# Editing a minibinder against a RelE/ParE family toxin

The target was a type II toxin-antitoxin system RelE/ParE family toxin from Alphaproteobacteria.

Target sequence: MDAPGHTVAETPAFIADCKDEGVSDVERAAIVNAVAANPKVGDLVQGSGGVFKRRFAGRGKGKSGGWRVMIAYVGEDRPAYLLALLGKGTRANFDADEIKAMRELTSELKKAKRAAKD

Starting binder: MSLEEYIEAAEALNAFSRKNRGKSVEEVREEVKKYPFPPILKGVEVDELVLKRGVFFAFLDEDGTLRIYAPN

Predicted starting complex, target first:
């Protein structure tokens, strides 16, 4: 009896990251389903304007290794965008230029008109 | 494909999904034919499971086809 899920758009960058990291179709589907259920789970990247970093267990077991997924959330009735998938060993923090790029992207997503608006 | 074109496509898919939640697969397939999707979307394929769960996912595959699916 759950509410309908969020529409999730997988960007070409996210898809390429999945290939690079060896993410199976089953694992990718699990990530997409989890984000659709709640795109605001994870740590908000400060200054990004709406990018969440969410950890997923990978490679069969536990949460000691896995992936982090960057998700742009820009509104309740708008798509959530999967921007990137980061493997184990990726540094935990983003530098100022990366955060600025995220903020510019989320600003562009927020400016886009909904197709169903009038 | 530019970022603007991709965003327009994602917004159109989201609007279509929200408008057609709860419809049968047959109804949605008819609605796909009538909906003014942006030109970059060369086709929209609908998985029956997507419609039953009311969850729309989209990605651009290697062929340039944007697919709607429910992975579970």
């Amino acid at each position: 009896m759950d509410a309908p899920g969020h529409t999730v758009a997988e960007t070409p960058a996210f898809i390429a990251d999945c290939k690079d990291e060896g993410v199976s179709d089953v694992e990718r589907a699990a990530i997409v389903n989890a984000v659709a259920a709640n795109p605001k789970v994870g740590d908000l990247v400060q200054g990004s304007g709406g990018v969440f970093k969410r950890r997923f267990a990978g490679r069969g077991k536990g949460k000691s290794g896995g992936w982090r997924v960057m998700i742009a959330y820009v509104g309740e009735d708008r798509p959530a965008y999967l921007l990137a998938l980061l493997g184990k060993g990726t540094r935990a923090n983003f530098d100022a230029d990366e955060i600025k790029a995220m903020r510019e992207l989320t600003s562009e997503l927020k400016k886009a008109k909904r197709a169903a608006k009038d | 494909m530019s970022l603007e074109e991709y965003i327009e496509a994602a917004e159109a898919l989201n609007a279509f999904s929200r408008k057609n939640r709860g419809k049968s697969v047959e109804e949605v397939r008819e609605e796909v034919k009538k909906y003014p999707f942006p030109p970059i979307l060369k086709g929209v394929e609908v998985d029956e499971l997507v419609l039953k769960r009311g969850v729309f996912f989209a990605f651009l595959d290697e062929d340039g086809t944007l697919r709607i699916y429910a992975p579970n």

Every structure and outcome here reflects a prediction model's view of the interface, not a laboratory measurement.

## N14D

N14D left the score essentially unchanged, so the starting design remained the reference. In the binder's first helix, aspartate kept asparagine's hydrogen bond to target T7 and its packing on T7 and P79. Lacking an amide donor, it lost the bond to the target's D77 backbone, apparently at little cost.

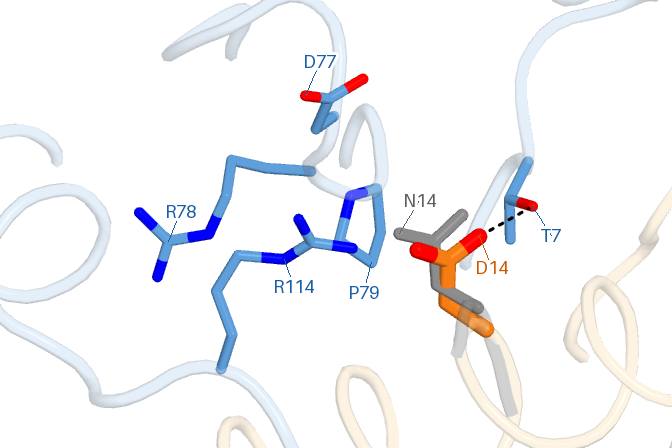
N14D, with the old side chain gray, the new one orange, and target T7, D77, R78 and P79 blue. Only one of the repeated predictions is pictured each time, with dashes for its possible hydrogen bonds; the description keeps to bonds found in a majority of the models.

## E11R, N14H and R21E

The predicted effect of E11R, N14H and R21E was negative. The variant could not be placed confidently on the target. Binder E11 had formed a salt bridge with target R78, and binder R21 had hydrogen-bonded to the target's G5 backbone. Reversing those charges plausibly spoiled both interactions, though the histidine may have contributed.

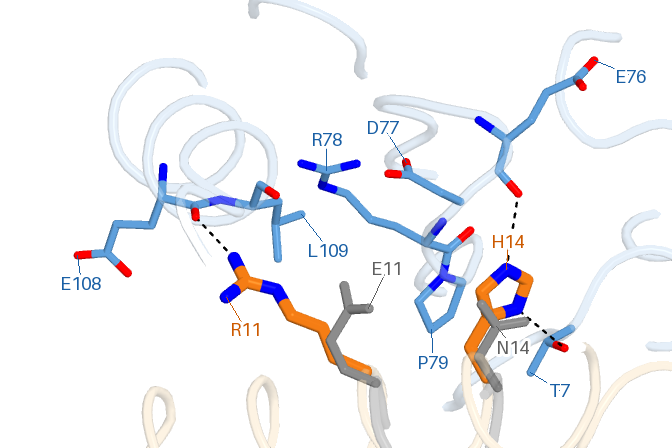
N14H and E11R with target T7, D77, R78 and P79.

## Y6F, N14D, G22S and A58L

Together, Y6F, N14D, G22S and A58L were superior by the score and became the reference. L58, in the binder's first strand, kept its backbone hydrogen bonds to target V8 and E10 and added packing on A9. Binder F6 gave up tyrosine's bond to the target's E10 backbone but also met A9, while D14 reached target R78 and S22 made no lasting contact. Better nonpolar cover of A9 may explain the gain, but no edit can be credited individually.

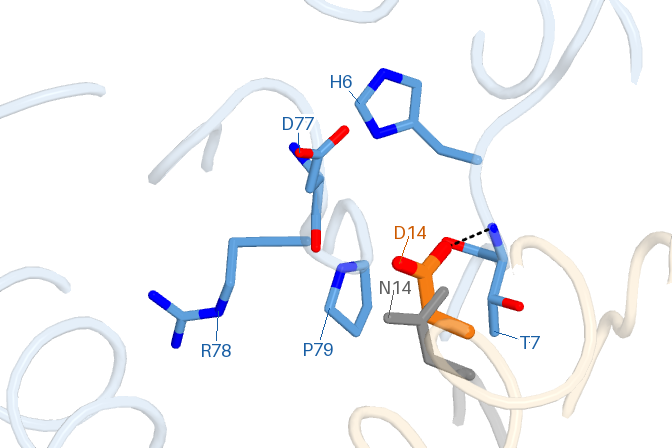
N14D with target H6, T7, D77, R78 and P79.

## F59L

F59L had a positive predicted effect and was carried forward. Leucine lay against target E10 and I15, just as phenylalanine had. Along the same strand, binder L60 gained a backbone bond to target E10, and binder F56 traded its backbone bond with V8 for one to T7. The benefit may have come from this resettling.

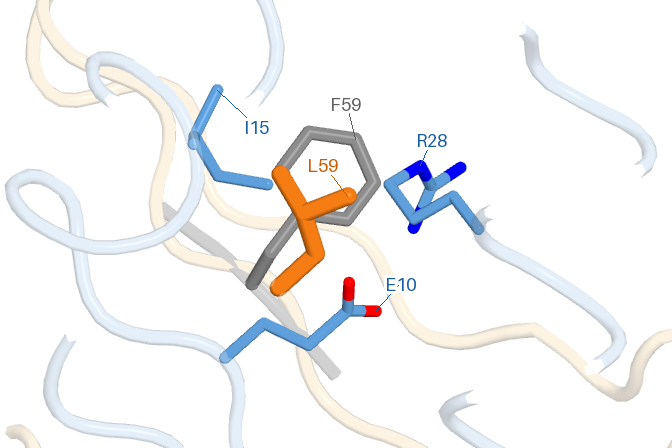
F59L with target E10, I15 and R28.

## F6L, F56R, F57M and L58N

Combining F6L, F56R, F57M and L58N gave a variant far inferior by the score. The binder shifted, and positions 56 to 58 lost steady contact, including L58's backbone pairing and F57's packing on target V8, V32 and A36. Binder L6 retained only target Y81. Polar replacements probably suited this largely hydrophobic strand poorly.

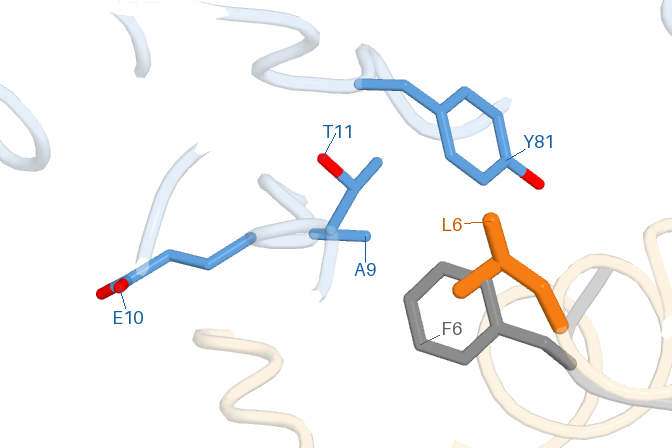
F6L with target A9, E10, T11 and Y81.

## L13R, D14R, F57T and L60T

For L13R, D14R, F57T and L60T, the predicted effect was strongly negative. No reliable pose emerged. Binder L13 had only grazed the target, but R14 would bring a positive charge near target R78, and the threonines offered less nonpolar surface where F57 had met target V32 and A36 and L60 had met P12. Any of these could have mattered.

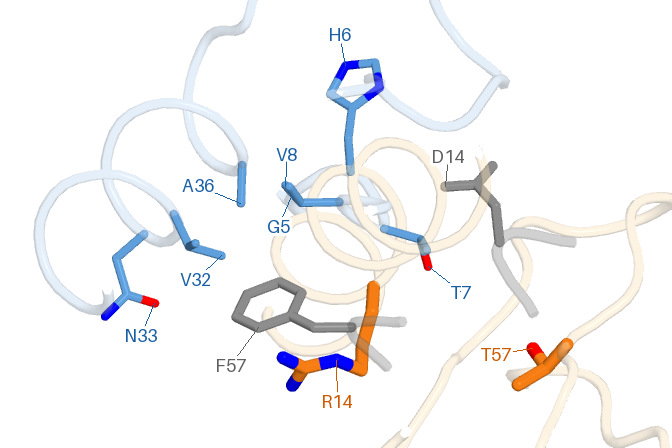
D14R and F57T, laid onto the reference pose, with target T7, V8, V32 and A36.

## L13I, F56L, L58F and D61L

The variant with L13I, F56L, L58F and D61L was inferior by the score. Binder I13 still just brushed target T7, but the pose moved and positions 56 and 58 disengaged. D61L also removed a salt bridge to target K19. Keeping the strand hydrophobic was evidently insufficient, so shape or that charge pair probably counted too.

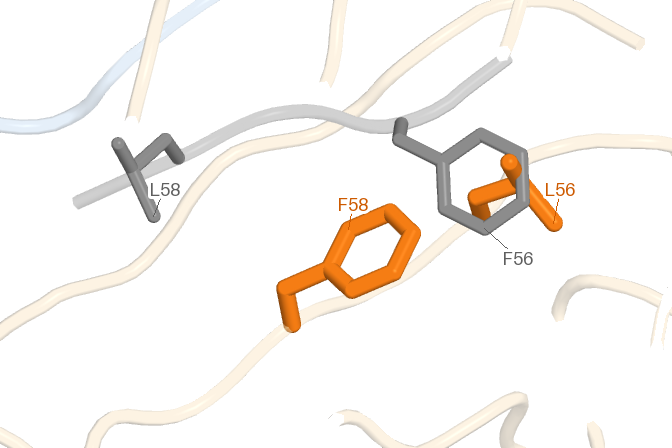
L58F and F56L, with the old binder laid onto the new pose and no target residue near enough to draw.

## R18T, F56S and L60Y

R18T, F56S and L60Y had a large negative predicted effect. Binder R18 had reached from the first helix to hydrogen-bond with target H6 and the E76 backbone and to rest on D77. Threonine, much shorter, did none of this. Positions 56 and 60 also came away as the binder shifted, so the blame could not be apportioned.

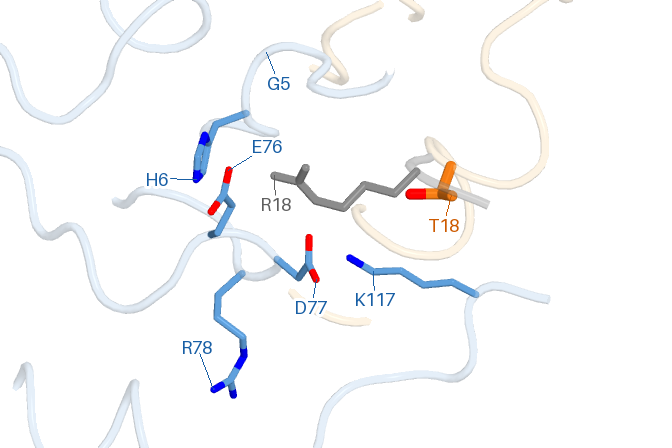
R18T with target H6, E76 and D77.

## F6I, E11G, F57Y and E62I

By the score, F6I, E11G, F57Y and E62I were far inferior to the reference. The model settled on no dependable pose. The edits removed the binder acids paired with target R78 and K19 and the ring lying on target A9 and Y81. Glycine may also have loosened the helix, and tyrosine added a hydroxyl near the nonpolar patch at target V8 and V32.

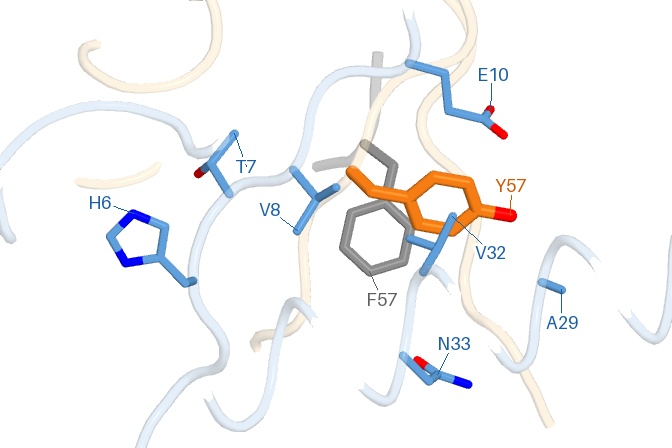
F57Y with target T7, V8, V32 and N33.

## L60I

L60I alone had a strongly negative predicted effect. Isoleucine still packed on target P12, but its backbone bond to E10 disappeared, as did binder F56's bond to target T7. Branching close to the backbone may have disturbed the strand in this particular sequence, though the contacts hardly account for so large a drop.

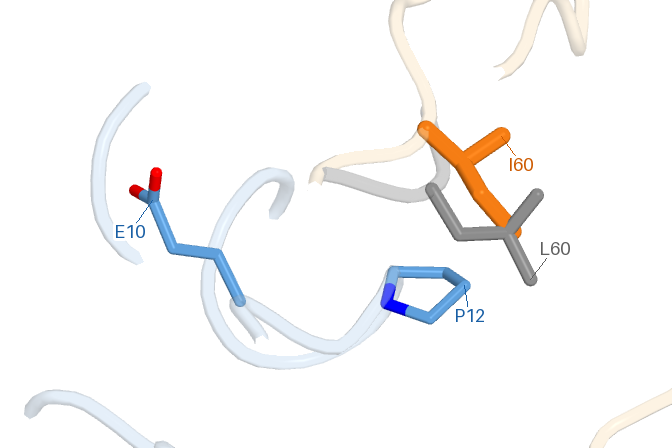
L60I with target E10 and P12.

## L13R, K19P and F57L

With L13R, K19P and F57L, the variant was far inferior by the score. Its position on the target was uncertain. Binder L13 and K19 had offered little or no contact, but proline could have disrupted their helix, and leucine may have covered target V8, V32 and A36 less well than F57's ring.

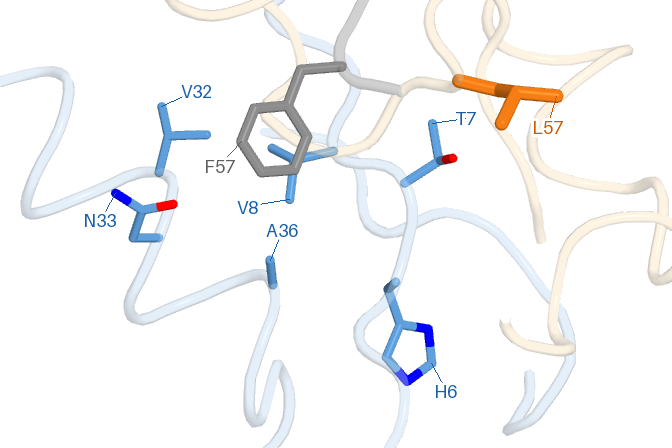
F57L, laid onto the reference pose, with target V8, V32, N33 and A36.

## V32A

The predicted effect of V32A in the binder was negative. This position in the second helix had no steady target contact before or after. Elsewhere, binder F57 lost touch with target T7 and binder P71 with target A29, suggesting an indirect effect through the binder's own packing.

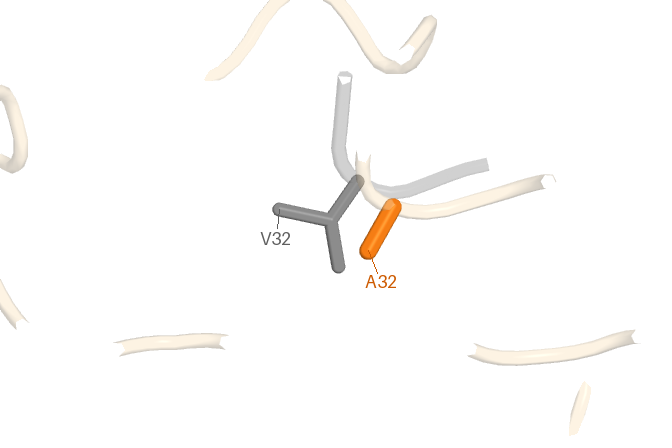
Binder V32A, with no target residue near enough to draw.

## V32A, L59F and L60I

V32A, L59F and L60I together were superior by the score and became the reference. Binder A32 stayed clear of the target, the restored F59 packed on target E10 and I15, and I60 only skimmed E10 and P12. Binder R53 gained a hydrogen bond to target N33, and V55 met target G5. V32A and L60I had each lost alone, and L59F undid an earlier gain, so the edits apparently depended on one another. The contacts did not reveal how.

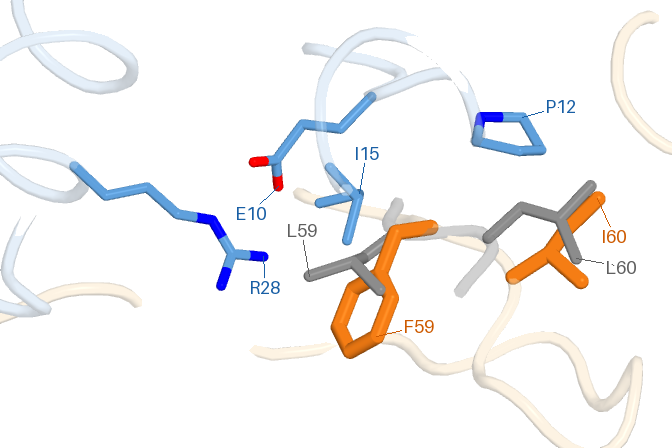
L59F and L60I with target E10, P12, I15 and R28.

## Y69Q

Y69Q proved far inferior by the score. From the binder's second strand, tyrosine had both packed on target E10 and hydrogen-bonded to it, whereas glutamine made no lasting contact. Glutamine can also donate hydrogen bonds, so the ring's reach and rigidity probably mattered.

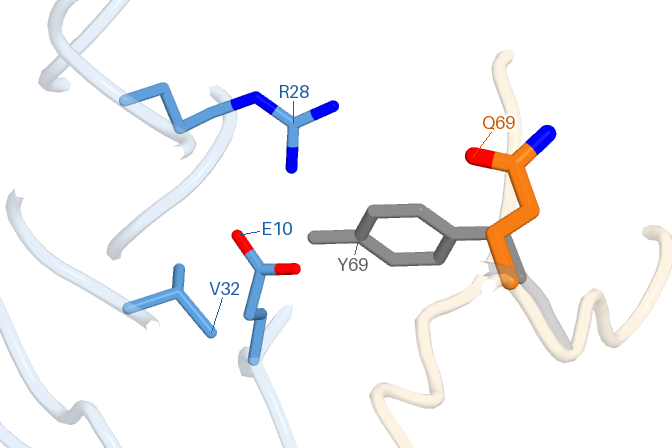
Y69Q with target E10, R28 and V32.

## F6L, A15V, L51G and L58E

The predicted effect of F6L, A15V, L51G and L58E was sharply negative. In a shifted pose, binder L6 left target A9 and E10 for T11 and Y81, V15 remained out of contact, and G51 grazed target N33. Binder E58 lost the pairing with target V8 and E10, plausibly because a charge was ill suited to covering A9.

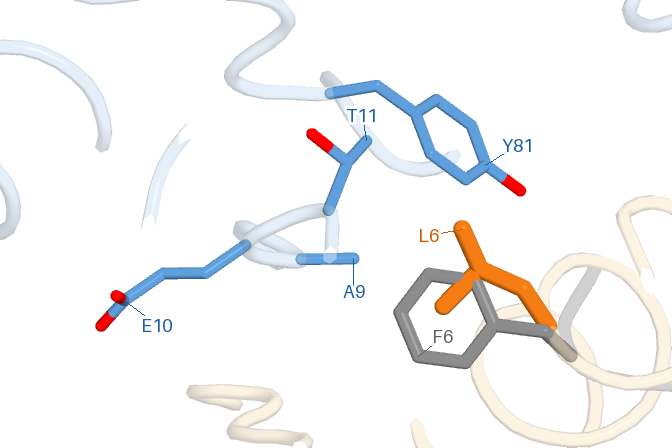
F6L with target A9, E10, T11 and Y81.

## I7Y, Y35K and F59I

I7Y, Y35K and F59I came out far inferior by the score. Binder Y7 added target L105 to isoleucine's contacts with Y81 and L109, I59 still met target E10 and I15, and loop position 35 stayed off the interface. However, binder E11 lost packing on target R78, and R18 its bond to H6. The bulkier tyrosine may have nudged the helix, though the cause was not isolated.

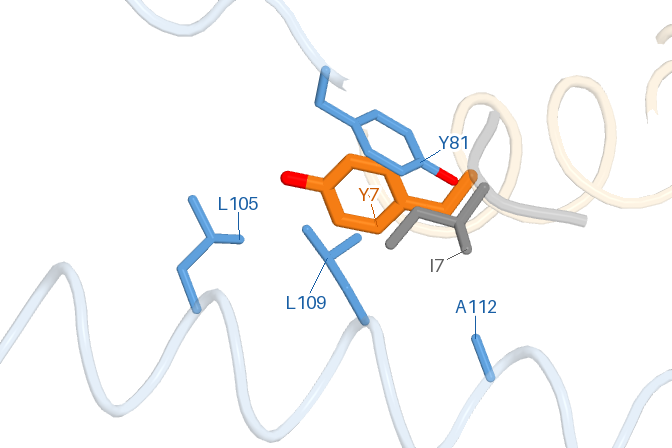
I7Y with target Y81, L105, L109 and A112.

## F6L, D14S, F56R and F57L

F6L, D14S, F56R and F57L had a heavily negative predicted effect. The binder moved, leaving R56 and L57 without steady contacts and L6 touching only target T11. Binder S14 still packed on target T7 and P79 but lost the T7 backbone bond and the contact with R78. Helix and strand were probably weakened together.

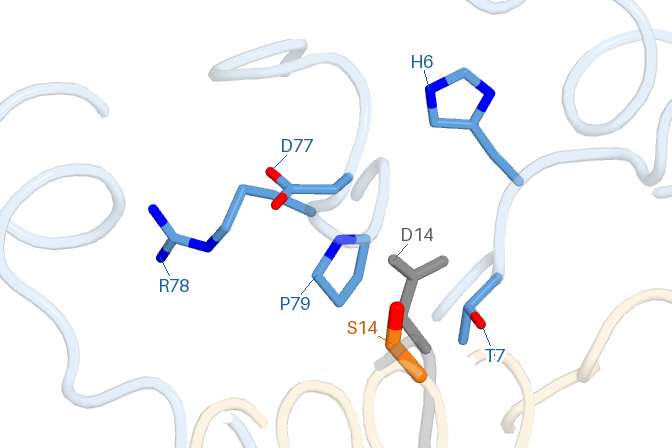
D14S with target T7, R78 and P79.

## The resulting design

The best design came from the V32A, L59F and L60I variant. It carried Y6F, N14D, G22S, V32A, A58L and L60I relative to the start, was far superior to it by the score, and had a confidently predicted interface.

Final sequence: MSLEEFIEAAEALDAFSRKNRSKSVEEVREEAKKYPFPPILKGVEVDELVLKRGVFFLFIDEDGTLRIYAPN

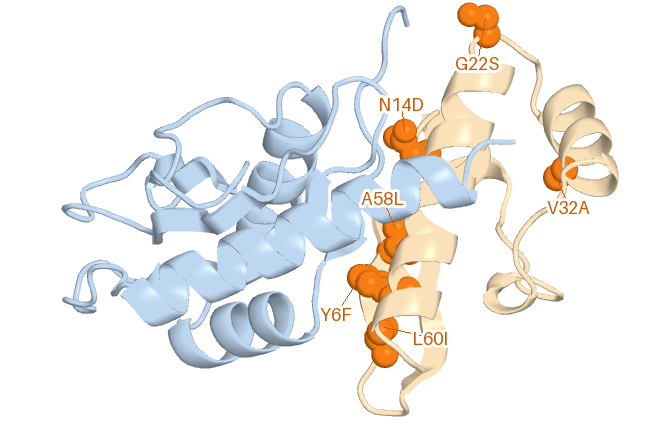
The final complex, with the target pale blue, the binder pale orange and side chains differing from the start as orange spheres.

## What this target wants

The predictions favored a binder strand paired with target V8 and E10, with phenylalanines at binder positions 56 and 57, the latter covering target V8, V32 and A36, and leucine at 58 over target A9. Binder Y69, holding target E10, had the clearest support from a single edit. Positions 59 and 60 took hydrophobic residues, but the preferred ones depended on the surrounding sequence.

Along the binder's first helix, the predictions favored an aromatic ring at 6, isoleucine at 7 against target Y81 and L109, glutamate at 11 for target R78, aspartate or asparagine at 14 beside target T7, and arginine at 18 reaching target H6 and E76.

They disfavored positive charge near target R78, charged or small polar residues at binder positions 56 to 58, and replacing F57, although all of that evidence came from combined edits.